The target is a YubB ferredoxin-like domain-containing protein from the Terrabacteria group, possibly a single domain of it: MGYRSDIRIVTTKDGFEKLKEFVKKYLEEKKLDIKEYNLLEELDTKADGKEQCYFGWNGLKWYEGDYPEVDAIMNGINYLGENEYSYRYMRIGESYDDIEEQSYDGEKDNEICLEYPNMIREFDDEYLKDLIEDKKLENLEENKEEIDI

The starting design is a 71-residue minibinder: MLLFPRMKIKVDSDTGQFYVLIEVYERDEDGNDYQIFKKIVYVNDLDEGRAILEEFEKKFKAAKRKFNALQ

Predicted structure:
Amino acid sequence: MGYRSDIRIVTTKDGFEKLKEFVKKYLEEKKLDIKEYNLLEELDTKADGKEQCYFGWNGLKWYEGDYPEVDAIMNGINYLGENEYSYRYMRIGESYDDIEEQSYDGEKDNEICLEYPNMIREFDDEYLKDLIEDKKLENLEENKEEIDI
Amino acid sequence: MLLFPRMKIKVDSDTGQFYVLIEVYERDEDGNDYQIFKKIVYVNDLDEGRAILEEFEKKFKAAKRKFNALQ
């Protein structure tokens, strides 16, 4: 239970290596088990191109300040920008209008034009179909007619 | 001393409008971050927000190079 988000990040290949190094160091300095807290070891999607890396997670509790594994990633991408590495970050929450993007084009790798994450919104057809086609209500109406007889 | 930006695009939950949030921070030698600039710009969609951020980035980088040259 709790509010969930989907997250996507794009970096250069060098940026991804720097992010991995930062996250490990961040967790080590916090004295946290890397196997438990390093989200980069638990990616839900990943694409490694010639110049770019695209990766992320689905359905995570993404609260900065509350989860050290989230803080490691978010401080990591901020560290990339502070050191002039490029990145794209997008988070979409459960609410329709909960969209957040953060991005930067760093001077160290600006010859590589990073793509932006793109999202597709879909309808949850099954939720509404199940609600409208309430099988229990249909059964109650069938039973009511039988009783009247 | 380090100057760095944070540039976001978000949606205003009250109006449904996209907006750009531009912040610039200064980090002193002790590692303290101070916000020295903030701007909010409402836009029609993500693409418009991204275009505004690209223009801001060009200006910021030009200013940062000038600042660094004076060090």

The site is a largely acidic surface around a target strand. The binder's first strand pairs with it, Met7 and Ile9 making backbone hydrogen bonds to target Ser103 and Glu101. The binder's helix lies against target Tyr104, Asp105 and Glu107, while its Phe4, Arg6 and Arg27 meet Glu82 on a target helix. All structures and outcomes here are predictions, untested by experiment.

The first candidate, Lys61→Arg in the binder's helix, leaves predicted affinity essentially unchanged. Arginine keeps the salt bridge to target Glu107 and adds bonds to target Glu84 and Tyr104, without evident benefit. The starting design remains the current lead.

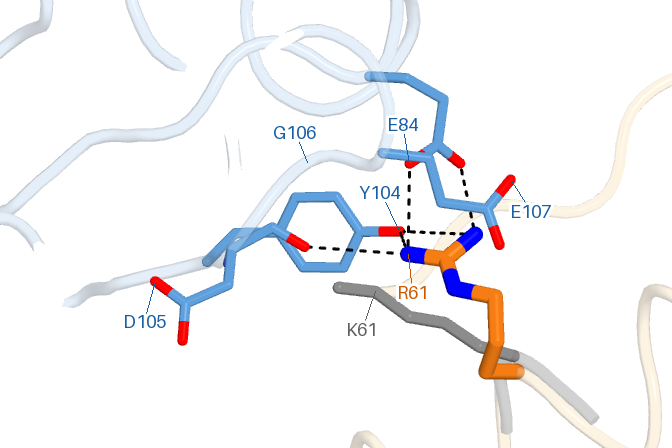
Lys61→Arg, with the old side chain gray, the new one orange, and target residues including Glu84, Tyr104 and Glu107 blue. Only one of the repeated predictions is pictured each time, with dashes for its possible hydrogen bonds; some don't hold up in repeat predictions, and the text doesn't count them.

Lys10→Met, in the first strand, makes no appreciable difference to the calculation. Lysine rests against target Glu100, whereas methionine only grazes target Ile99 and Glu100, so this packing seems dispensable.

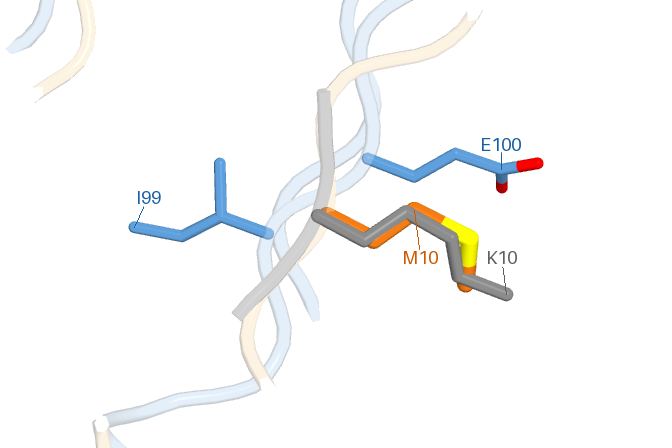
Lys10→Met beside target Ile99 and Glu100.

With Glu54→Lys in the helix, the modelled interaction gets much stronger. Glutamate has no steady partner, but lysine forms a salt bridge with target Asp105. Complementing this acidic loop apparently outweighs the nearby positive charge of target Arg88. This candidate becomes the current lead.

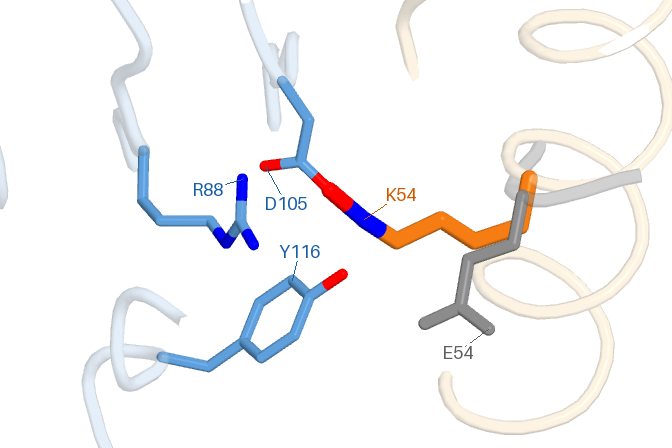
Glu54→Lys with target Arg88, Asp105 and Tyr116.

Combining Met7→Leu in the first strand with Lys61→Arg in the helix increases predicted affinity, and both are carried forward. Leu7 keeps the backbone bond to target Ser103 but gives up methionine's contact with target Tyr104. Arg61, like lysine, engages target Glu107 and the Asp105 backbone. Its earlier neutrality points toward Leu7, but leucine is never tested alone, and the contacts do not explain the gain.

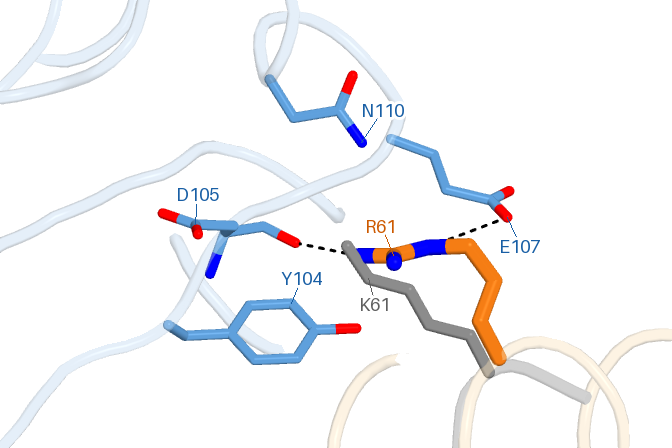
Lys61→Arg with target Tyr104, Asp105, Glu107 and Asn110.

A candidate pairing Phe4→Tyr in the first strand with Glu57→Thr in the helix is neither favored nor disfavored by the calculation. Either ring lies against target Glu82. Threonine removes a negative charge beside target Asp105, but forfeits the hydrogen bond to that residue's backbone and most contact with target Tyr104. These effects may cancel, and neither substitution is kept.

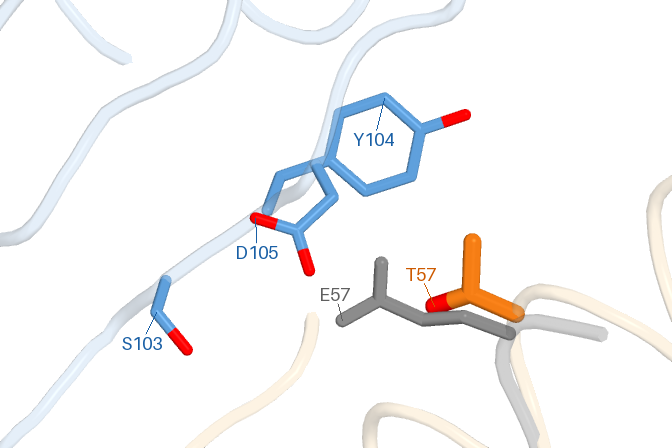
Glu57→Thr beside target Ser103, Tyr104 and Asp105.

Arg27→Asp, in the second strand, sharply decreases predicted affinity. A salt bridge to target Glu82 gives way to a like-charge encounter, and binder Asp33 now sits near the same glutamate. Turning attraction into repulsion probably accounts for the loss.

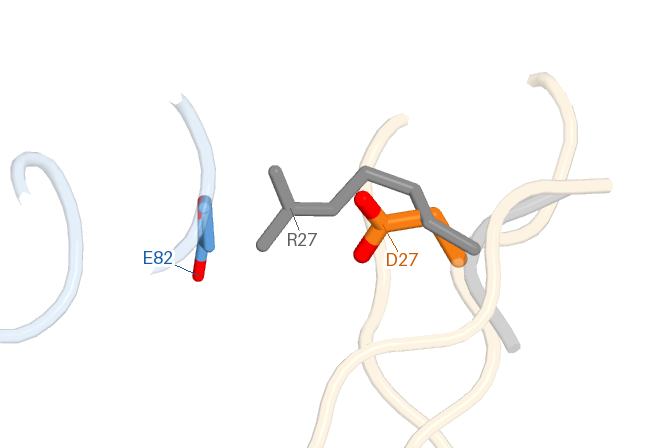
Arg27→Asp facing target Glu82.

After Arg65→Lys in the helix, the modelled interaction is about as strong as before. Arginine forms a salt bridge with target Glu107, which the shorter lysine scarcely reaches. A positive charge in the vicinity may suffice, though the current lead retains arginine.

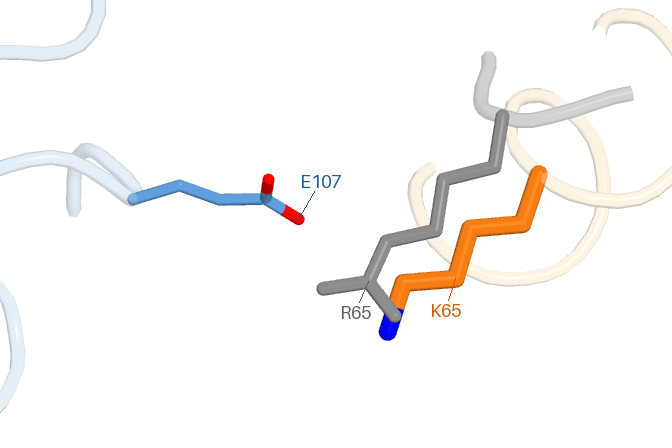
Arg65→Lys near target Glu107.

Ile9→Lys, in the first strand, is strongly disfavored by the calculation. Isoleucine both lies against target Glu101 and pairs with its backbone. Lysine might seem a natural partner for glutamate, but this candidate cannot be placed reliably on the target, so its contacts cannot be interpreted.

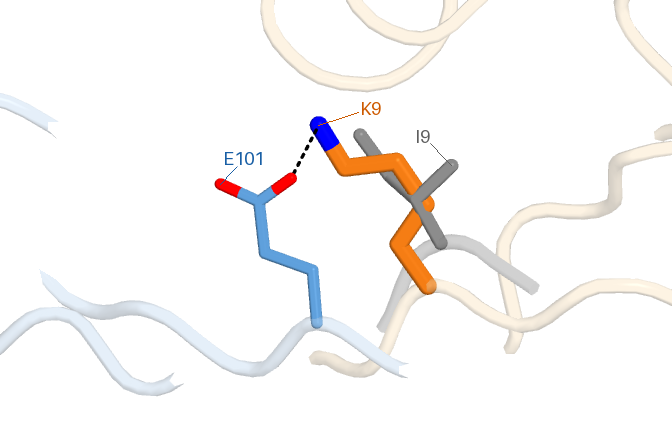
Ile9→Lys with target Glu101.

The loop substitution Ser13→Asn leaves predicted affinity level. Serine only brushes target Asp97 and asparagine finds no lasting partner, as suits a position on the rim of the interface.

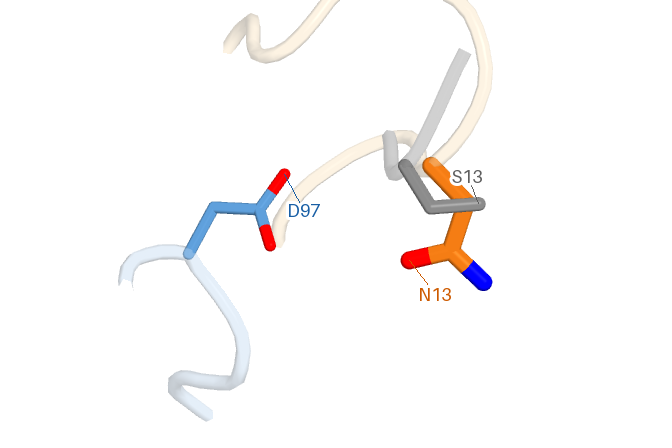
Ser13→Asn near target Asp97.

With Ile9→His in the first strand, the modelled interaction gets much weaker. Histidine preserves both the backbone bond and the packing with target Glu101, so lost contacts are not the explanation. Isoleucine's hydrophobic, β-branched side chain may support the paired strand better than a polar ring does.

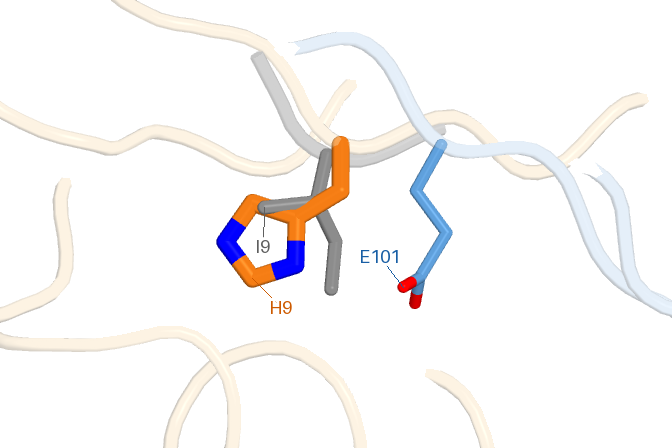
Ile9→His beside target Glu101.

Leu46→Val, in the helix, decreases predicted affinity. Leucine lightly contacts target Met90 and Glu101, and valine reaches only the latter. Such marginal contacts may not be the whole cause, since valine is also less suited to helices.

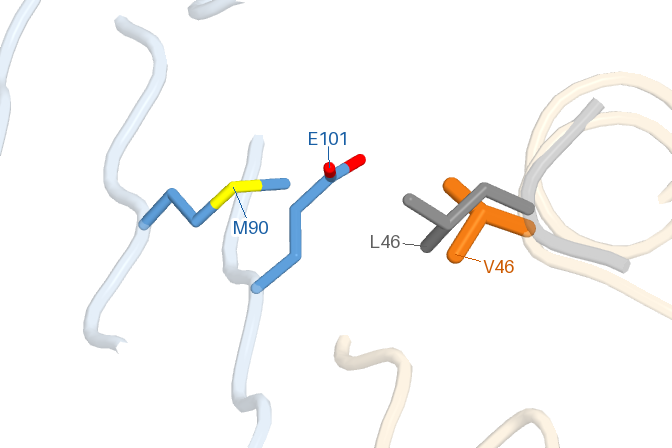
Leu46→Val with target Met90 and Glu101.

Lys54→Glu restores the starting residue in the helix and is heavily disfavored by the calculation. The salt bridge to target Asp105 disappears, leaving only a glancing contact with target Tyr116. This reversal supports the inference that charge matters here.

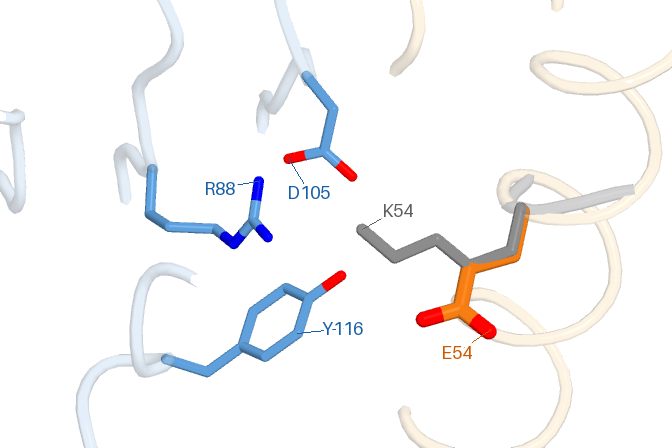
Lys54→Glu with target Arg88, Asp105 and Tyr116.

Arg6→Thr, in the first strand, has little effect on predicted affinity. Arginine's hydrogen bond to target Asn78 and salt bridge to target Glu82 are lost, and threonine merely skims target Gln102. New packing of binder Phe60 against target Tyr104 may compensate, or those polar bonds may contribute little. Arg6 stays.

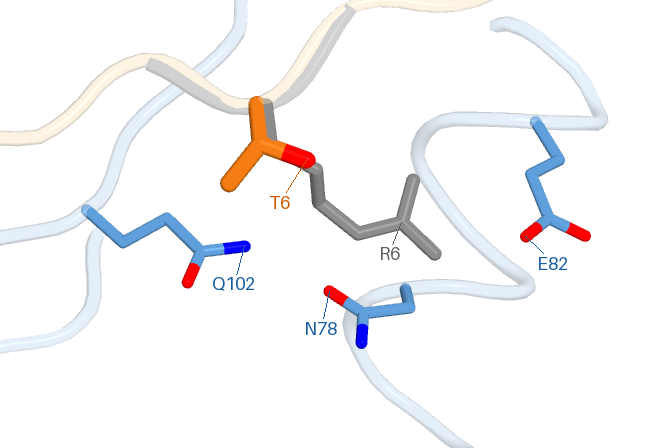
Arg6→Thr with target Asn78, Glu82 and Gln102.

When the helix carries Arg65→Trp, the modelled interaction gets weaker. Tryptophan loses the salt bridge to target Glu107 and makes no stable contact in its place. Because lysine is tolerated without that bridge, the likelier cause is the missing positive charge or the bulky ring.

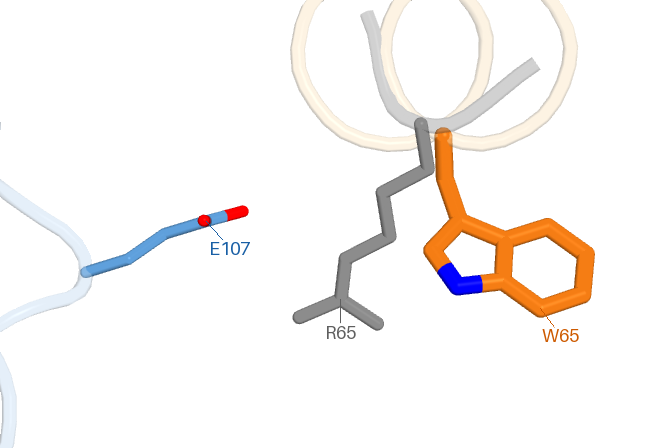
Arg65→Trp near target Glu107.

Lys8→Thr, in the first strand, is neutral in the calculation and is not retained. Packing against target Gln102 is reduced to faint contacts along target Glu100 to Gln102, suggesting that a long side chain is not required here.

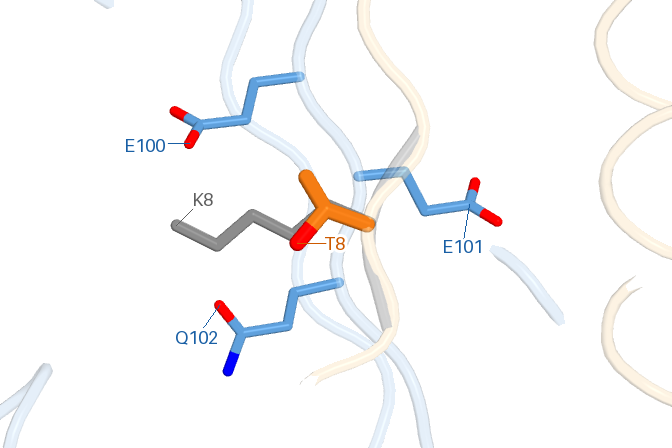
Lys8→Thr alongside target Glu100, Glu101 and Gln102.

With Glu57→Asn in the helix, predicted affinity increases. Asparagine keeps the contact with target Tyr104 and the hydrogen bond to the target Asp105 backbone, and now packs against that aspartate without a repelling charge. Unlike threonine, it seems to relieve repulsion while preserving the fit. Binder Arg50 also gains packing with target Glu101 and a bond to the target Pro117 backbone. This candidate becomes the current lead.

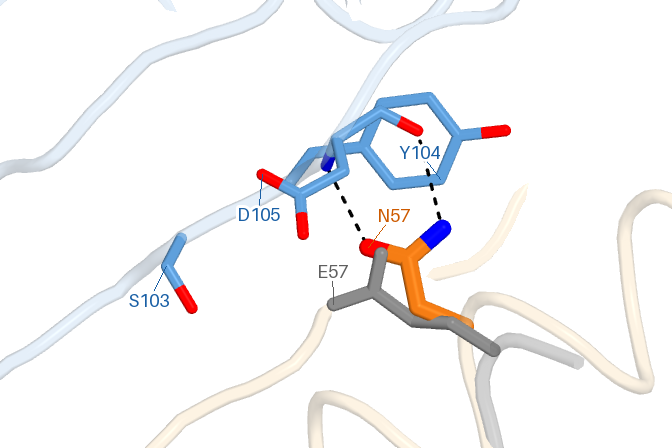
Glu57→Asn beside target Ser103, Tyr104 and Asp105.

Ile9→Arg, in the first strand, makes the modelled interaction far weaker. Arginine keeps the backbone pairing and even adds a salt bridge to target Glu101, but binder Phe18 and Arg50 lose their packing against target Ile99 and Glu101, respectively. Together with lysine and histidine, it suggests that this position needs a compact nonpolar side chain despite its acidic neighbor.

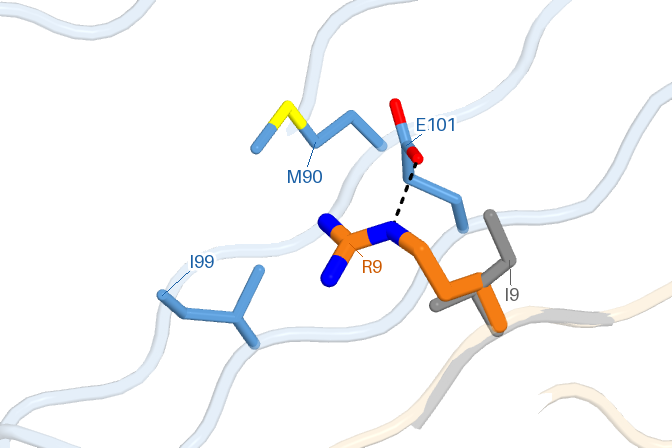
Ile9→Arg with target Met90, Ile99 and Glu101.

Glu26→Leu, in the second strand, is favored by the calculation and joins the current lead. Neither residue contacts the target steadily, so the effect is presumably indirect. Binder Phe60 and Lys64 gain packing against target Tyr104 and Glu84, respectively, and a less negative binder may suit this acidic site.

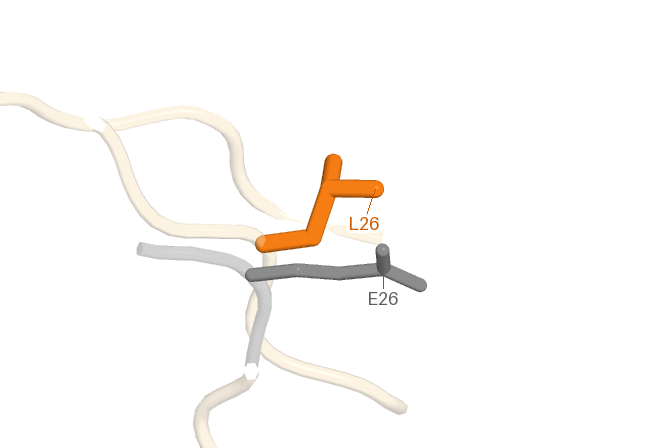
Glu26→Leu, with no target residue near enough to be drawn.

The best design overall carries Met7→Leu, Glu26→Leu, Glu54→Lys, Glu57→Asn and Lys61→Arg. Its interface is confidently modelled, and the calculation strongly favors it over the start: MLLFPRLKIKVDSDTGQFYVLIEVYLRDEDGNDYQIFKKIVYVNDLDEGRAILKEFNKKFRAAKRKFNALQ

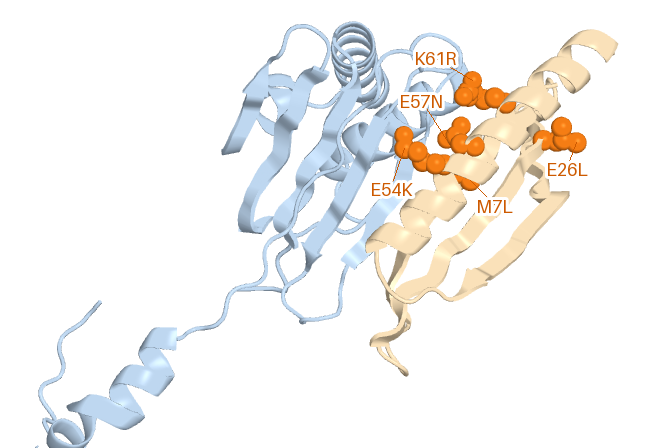
The final complex, with the target pale blue, the binder pale orange, and side chains that differ from the start as orange spheres.

The predictions favor a binder whose first strand pairs with target Ser103 and Glu101 through aliphatic residues, Leu7 and especially Ile9. Around this strand they favor positive side chains facing target acids, most clearly Arg27 at target Glu82 and Lys54 at target Asp105, with arginine or lysine at binder positions 61 and 65 near target Glu107. Binder position 57 does best with a neutral hydrogen-bonding amide, and positions 26 and 46 with leucine, while positions 6, 8, 10 and 13 tolerate the substitutions tried. The calculations argue against acidic residues at binder positions 27, 54 and 57, tryptophan at 65, valine at 46, and polar or charged side chains at 9, even one that offers a salt bridge.